Point mutations in a minibinder against a polymer-forming cytoskeletal protein

The surface covered by the binder consisted of two stretches of β-strand and the loop between them, near the C-terminus of a polymer-forming cytoskeletal protein from a Phycisphaerae bacterium. All structures and all effects on binding came from computational prediction, and none was measured.

Target sequence: MTIVCLYCNKPQEVSRRAVQLTCKHCYKSLKVEDILIKQYEARRSIETCGMVVVEKRGHVVADRILCGGLIVRGKVKGAVTSRGSVLVGPEADLIGDVTAPALAVGAGAVLNGNYQIVPTQPE

Starting binder, 64 residues: MIHMNVTWPDEDGNNYSLRVEGDRMFLSIRRAGASRGTEPEELTSEEVARIASAAGAPLLIPPN

Folding the sequences together gives this model.
């Protein structure tokens, strides 16, 4: 599968079974597993090349979220940098600044913040 | 409910600024080299989606 490095922003092929690896371009350690938030969690950061999924009853508060993609069905507060799409589901909350290549918002969602859409340039 | 500022570039160096206030959307465009953007213009969600898509910046905000 293809991931995008959280730090150097370069794509690379990795095993679908990988949980963690070293970026072949910048040599920083990367987590690549998906993260599922089902309840309240407070963290300084969440960092993965995989998907972050916040379930309807999930609520995350973090200083920053670096991810390969974000799906919000519950509540998120924090600064988000996503290498993939950010999807804010119906009646979900996303509070904070966001940088991502795509944004989709469901009906009744609560959003507050500055959003920068940065198109992905593969190759 | 939705209160956000959304920005995106295009390949010609123009910068788009969208202000979303609930179900109303106001777009301003700052042309490459300009010191100021255009006067904000109210658009529908469909018009915004077409403009953002044409700039390579997929954006979907639901209609009211």
């Amino acid at each position: 599968m293809t991931i995008v490095c959280l730090y150097c922003n370069k794509p690379q092929e990795v095993s679908r079974r990988a949980v963690q690896l070293t970026c072949k371009h910048c040599y920083k350690s990367l987590k690549v597993e998906d993260i599922l938030i089902k309840q309240y969690e407070a963290r300084r950061s969440i960092e993965t090349c995989g998907m972050v999924v916040v379930e309807k009853r999930g609520h995350v508060v973090a200083d920053r979220i670096l991810c390969g993609g974000l799906i919000v069905r519950g509540k998120v507060k924090g600064a988000v940098t996503s290498r993939g799409s950010v999807l804010v589901g119906p009646e979900a909350d996303l509070i904070g600044d966001v940088t991502a290549p795509a944004l989709a918002v469901g009906a009744g969602a609560v959003l507050n913040g500055n959003y920068q859409i940065v198109p992905t340039q593969p190759e | 409910m939705i209160h956000m500022n959304v920005t995106w570039p295009d390949e010609d160096g123009n910068n788009y600024s969208l202000r979303v206030e609930g179900d109303r959307m106001f777009l301003s465009i700052r042309r490459a080299g300009a010191s100021r953007g255009t006067e904000p213009e109210e658009l529908t969600s469909e018009e915004v989606a077409r403009i953002a898509s044409a700039a390579g910046a997929p954006l979907l905000i639901p209609p009211n």

Initially, the binder's first strand (Met1 to Trp8) paired with target residues Leu111 to Ile117, while its fourth strand (Ala57 to Leu60) ran along target residues Ala102 to Val105. Each mutant was built from, and compared with, the running best. Mutations always refer to the binder.

1. Ile2→Leu was predicted to stabilize the complex. Both side chains rested against target Leu111 from the first strand, and binder Met4 lost its contact with target Leu103. Leucine branches farther from the backbone and may have fitted better, although the contacts did not reveal why. The mutation was carried forward.

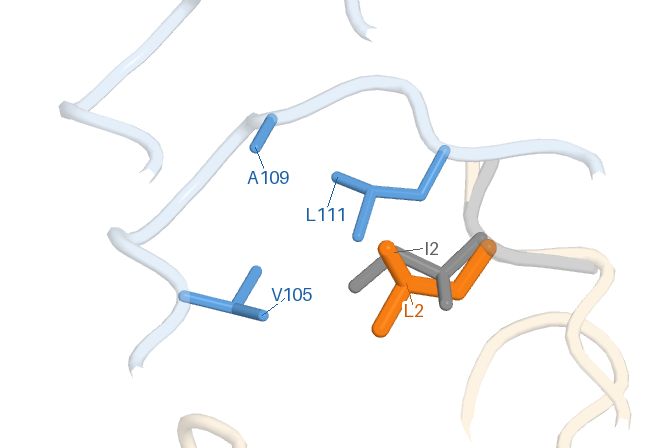
Ile2→Leu, with the old side chain in gray, the new one in orange and target Val105, Ala109 and Leu111 in blue. The close-ups each come from a single predicted structure, whose polar contacts are dashed; the text counts only contacts that most of the models share.

2. Under Pro58→Ile, predicted binding was better. Like proline, isoleucine lay against target Ala102 and formed a backbone hydrogen bond with target Leu103; binder Leu59 no longer reached target Ile117. Proline lacks an amide hydrogen and constrains the backbone, so its removal plausibly favored a regular fourth strand. Ile58 joined the running best.

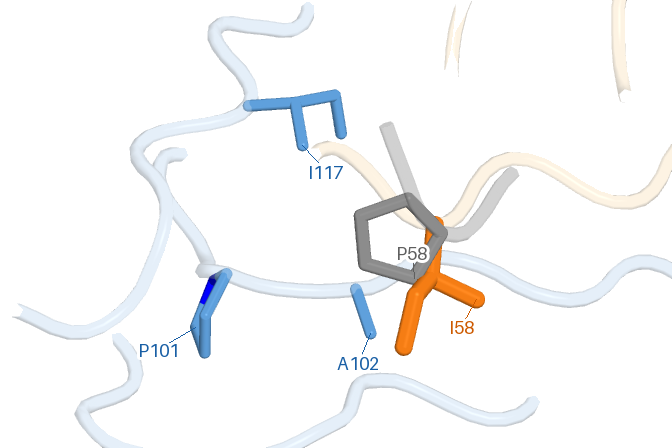
Pro58→Ile beside target Pro101, Ala102 and Ile117.

3. Following Trp8→Arg and Pro9→Ile, the modelled complex was far less stable. At the end of the first strand, Trp8 had covered target Ile117, and Pro9 had grazed Ile117 and Pro119. The mutant could not be placed reliably on the target. Exchanging an aromatic ring for a charge on this nonpolar patch may have been costly, but the two mutations could not be separated. Neither was kept.

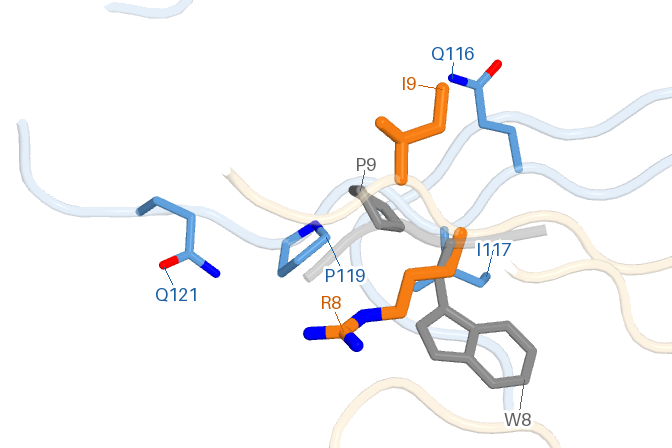
Trp8→Arg and Pro9→Ile near target Gln116, Ile117, Pro119 and Gln121.

4. In this binder, Ala57→Lys with Pro62→Lys sharply reduced predicted binding. Ala57, in the fourth strand, had touched target Ile117, and Pro62, in the following loop, had touched target Val105 and Ala107. No dependable binding geometry emerged. Long, charged side chains might have suited these nonpolar sites poorly, though either mutation could have been responsible. Both were discarded.

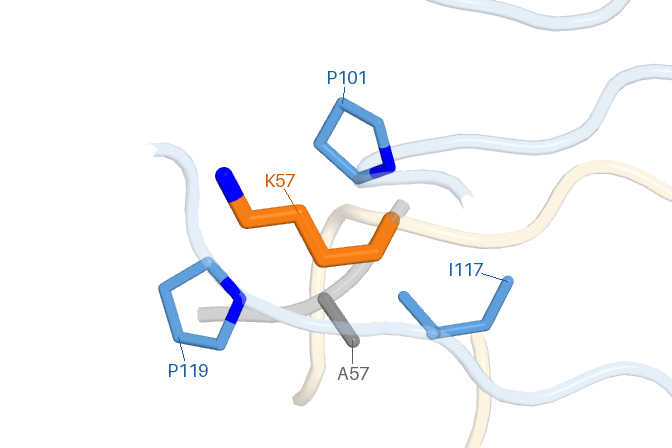
Ala57→Lys near target Pro101, Ile117 and Pro119.

5. Leu2→Gln strongly destabilized the predicted complex. Glutamine contacted target Val105 instead of Leu111. Backbone hydrogen bonds from binder Met1 to target Ala109 and Leu111, and from binder His3 to target Gly113, disappeared, although binder Leu59 regained target Ile117. The start of the strand appeared to loosen once position 2 left Leu111. Leucine was retained.

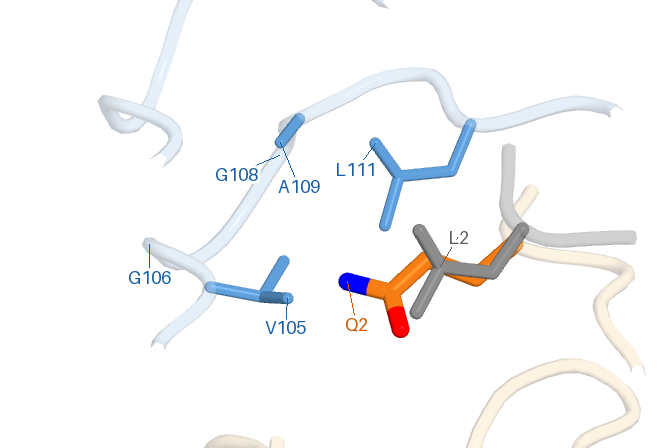
Leu2→Gln with target Val105, Gly106, Gly108, Ala109 and Leu111.

6. Under Leu59→Met, computed binding was much worse. Leu59 had packed from the fourth strand onto target Leu103, whereas the mutant's position on the target was uncertain. Because methionine is also hydrophobic, leucine's compact, branched shape probably mattered. The running best stood.

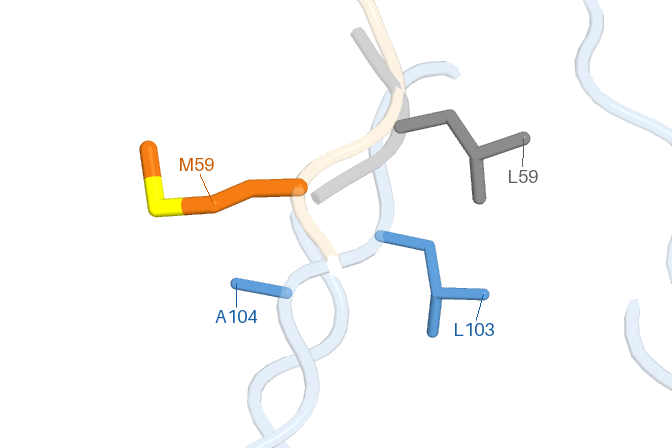
Leu59→Met beside target Leu103 and Ala104.

7. Following Leu2→Arg and Asn15→Thr, the predicted complex was more stable. Arginine preserved the contact with target Leu111 and added a hydrogen bond to the backbone of target Gly106, consistent with its long aliphatic stem and hydrogen-donating tip. Position 15, in the second strand, made no persistent target contact with either residue. Binder Ile61 now met target Leu103, and binder Asn64 hydrogen-bonded to the backbone of target Gly108. The Met1 bond to target Ala109 was lost, as were contacts of binder Val6 with target Ile117 and binder Pro62 with target Val105. Neither mutation was tested alone, and both were carried forward.

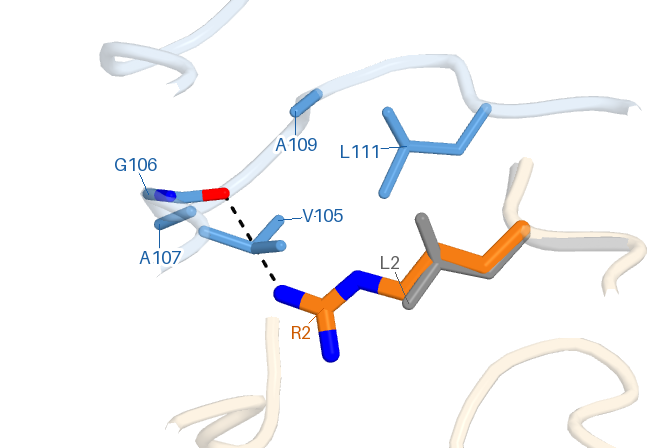
Leu2→Arg with target Val105, Gly106, Ala107, Ala109 and Leu111.

8. In this binder, Val6→Ser with Asn64→Phe greatly reduced predicted binding. Val6 had packed from the first strand onto target Tyr115, and the C-terminal Asn64 had bonded to Gly108. The mutant yielded no trustworthy arrangement of the complex. Serine offers little nonpolar surface and a phenyl ring cannot replace an amide's hydrogen bond, so either change could have contributed. Both were dropped.

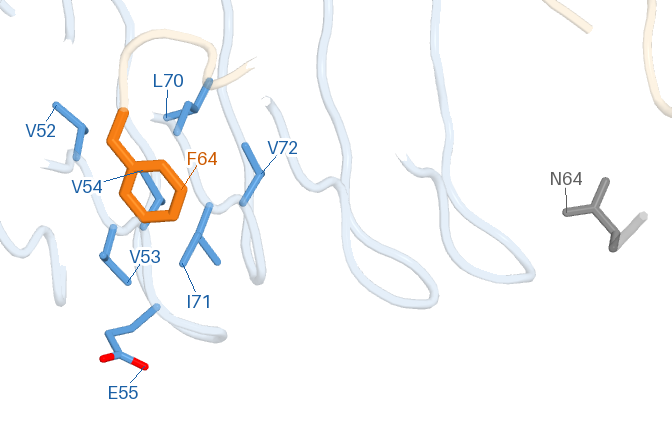
Asn64→Phe, with the mutant laid onto the earlier design's pose and target Val52 to Glu55 and Leu70 to Val72 drawn.

9. Asn64→Gln markedly destabilized the modelled complex. The hydrogen bond to the backbone of target Gly108 vanished, and glutamine found no lasting contact in its place. The two residues share an amide group, suggesting that the shorter reach of asparagine suited this loop. Asn64 remained.

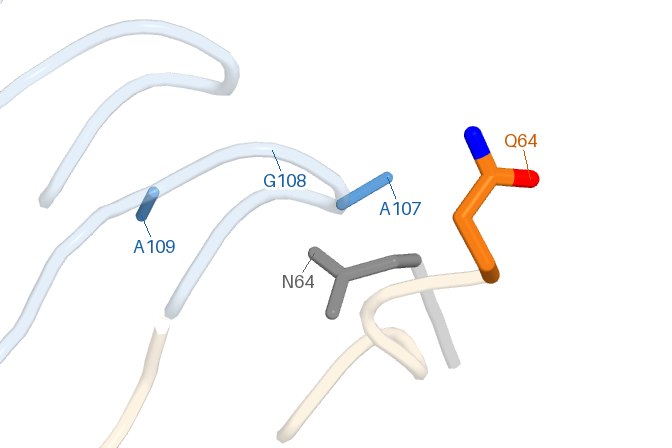
Asn64→Gln near target Ala107, Gly108 and Ala109.

10. Under Met4→Leu and Leu59→Glu, predicted binding was far worse. Met4 had lain against target Leu111 and Tyr115, and Leu59 against target Leu103; the mutant could not be positioned with confidence. A carboxylate beside Leu103 was a plausible liability, in keeping with the sensitivity of position 59 in mutant 6, but the effect of Leu4 remained unknown. Neither mutation was adopted.

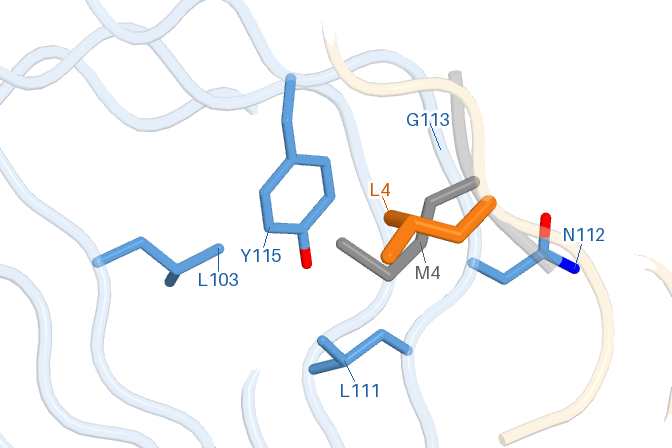
Met4→Leu with target Leu103, Leu111, Asn112, Gly113 and Tyr115.

11. Following Thr7→Lys, the computed complex was about equally stable. Lysine maintained the backbone hydrogen bonds to target Tyr115 and Ile117. This first-strand position seemed to act mainly through its backbone, which would explain its tolerance of a longer, charged side chain. Thr7 stayed in the running best.

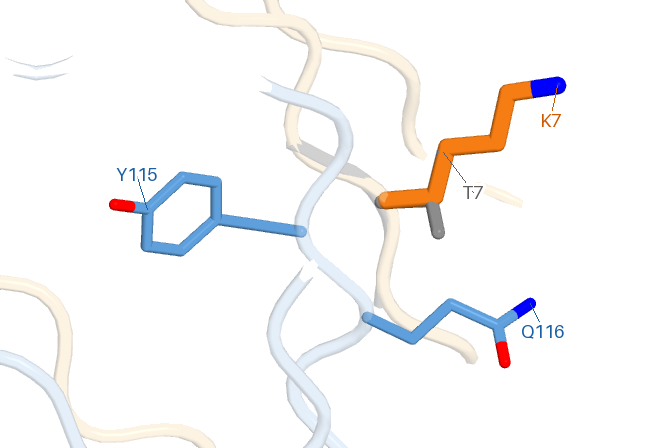
Thr7→Lys beside target Tyr115 and Gln116.

12. In this binder, His3→Thr did not appreciably alter predicted binding. Both residues formed backbone hydrogen bonds with target Leu111 and Gly113. Threonine is well suited to β-strands, and the imidazole apparently added little to the interface. His3 was left in place.

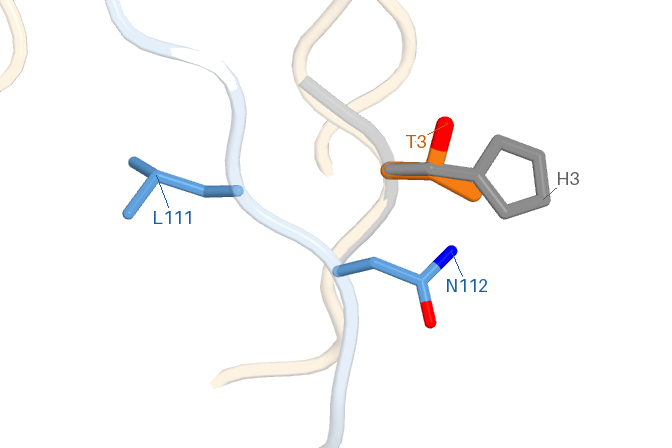
His3→Thr beside target Leu111 and Asn112.

13. Asn64→Tyr severely destabilized the predicted complex. Tyrosine leaned on target Gly108 without hydrogen-bonding to it. Binder Arg2 lost its bond to target Gly106 and binder Ile61 left target Leu103, while binder Pro62 returned to target Val105. As with glutamine, a larger residue seemed unable to reproduce the polar contact of asparagine. The mutant was set aside.

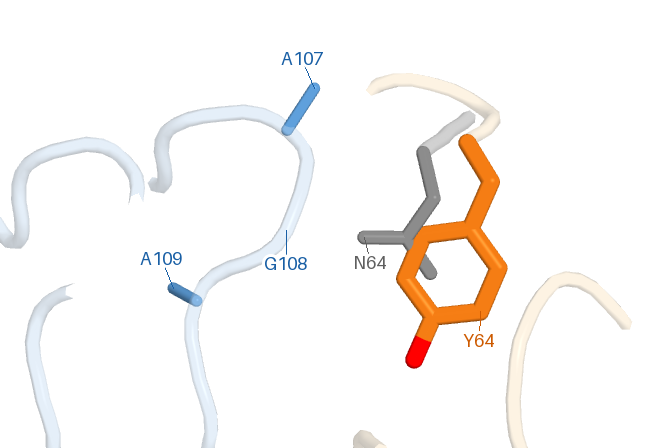
Asn64→Tyr near target Ala107, Gly108 and Ala109.

14. Under Asn5→Asp, modelled binding was much worse. Backbone pairing of the first strand with target Gly113 and Tyr115 persisted, but the hydrogen bond to target Asn114 was lost, as was the contact of binder Ile61 with target Leu103. Aspartate has nearly the same shape but is charged and cannot donate a side-chain hydrogen bond, which likely accounted for the loss. Asn5 was kept.

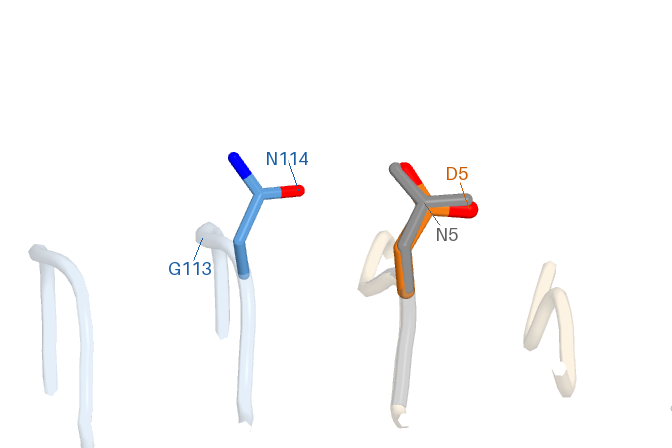
Asn5→Asp beside target Gly113 and Asn114.

15. Following Ile58→Lys, the predicted complex was more stable. Lysine retained the packing on target Ala102 and the backbone hydrogen bond with target Leu103, while binder Ile61 lost contact with Leu103. Its aliphatic stem could presumably cover Ala102 with the charge left in solvent, but no new contact explained the gain. Lys58 was carried forward.

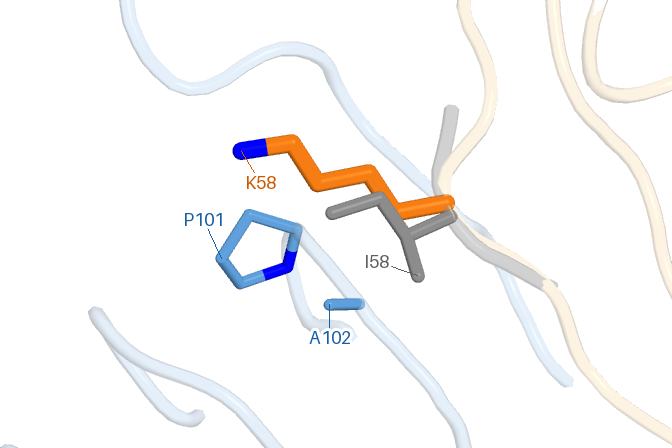
Ile58→Lys beside target Pro101 and Ala102.

16. In this binder, Val6→Met greatly reduced computed binding. Valine had touched only target Tyr115, whereas methionine also reached Leu103 and Ile117. Binder Leu59 shifted from target Leu103 to Ile117, and binder Ile61 regained Leu103. The longer side chain may have crowded the space between the strands and displaced Leu59, so broader contact brought no benefit. Val6 was retained.

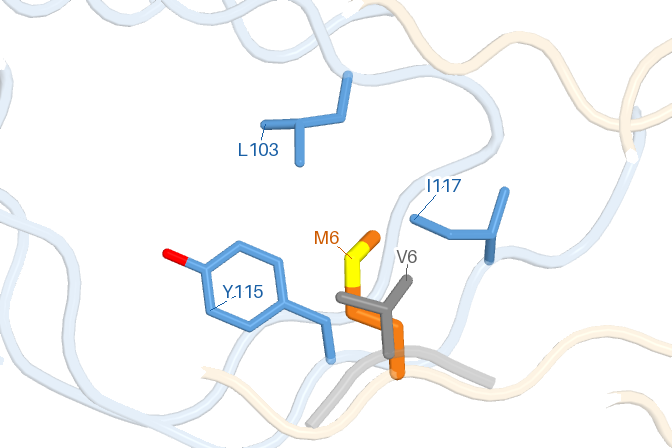
Val6→Met among target Leu103, Tyr115 and Ile117.

17. Met1→Ile with Arg2→Lys strongly destabilized the predicted complex. Position 1 lost its backbone hydrogen bond to target Leu111, and Lys2 only brushed Leu111, without bonding to target Gly106. Binder His3, Trp8 and Asn64 lost their contacts with target Gly113, Ile117 and Gly108, respectively. Binder Val6 and Leu59 gained target Ile117, and binder Pro62 gained target Val105. The strand's start again appeared to loosen, although neither mutation could be singled out. Both were rejected.

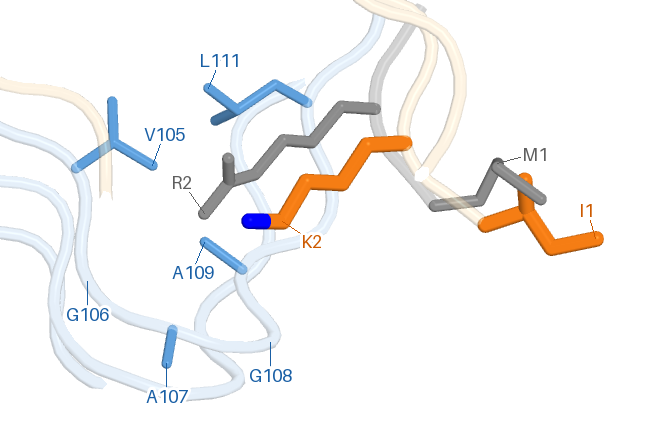
Arg2→Lys and Met1→Ile with target Val105 to Ala109 and Leu111.

The best design overall was mutant 15, which differed from the start by Ile2→Arg, Asn15→Thr and Pro58→Lys. Its interface was modelled with confidence, and its predicted binding was far better than that of the starting binder.

Final sequence: MRHMNVTWPDEDGNTYSLRVEGDRMFLSIRRAGASRGTEPEELTSEEVARIASAAGAKLLIPPN

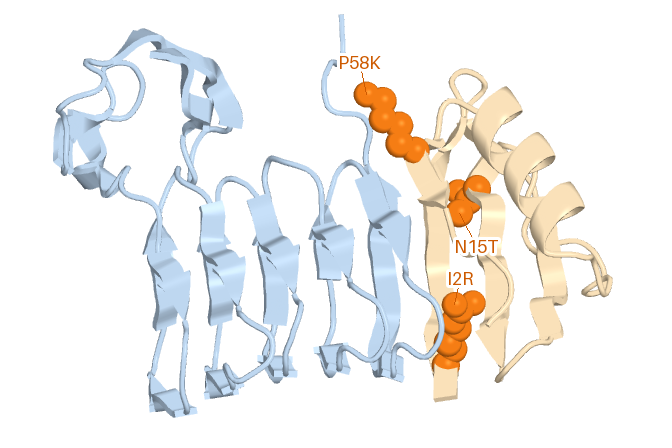
The final complex, with the target in pale blue, the binder in pale orange and side chains differing from the start as orange spheres.

Overall, the predictions favored a binder that paired its backbone with both target strands, through positions 1, 3, 5 and 7 on one side and 58 and 60 on the other. The nonpolar surface of target Leu103, Leu111, Tyr115 and Ile117 was covered by binder Met4, Val6, Trp8 and Leu59, with compact, branched side chains preferred at 6 and 59. Polar contacts came from binder Arg2 to target Gly106, Asn5 to target Asn114 and Asn64 to target Gly108. Position 58 did best with lysine and worst with proline, while positions 3 and 7 tolerated the polar replacements tried. The predictions argued against glutamine at 2, aspartate at 5, methionine at 6 or 59, and larger residues at 64. They also disfavored charges on the nonpolar patch around Leu103 and Ile117, although that evidence came only from double mutants.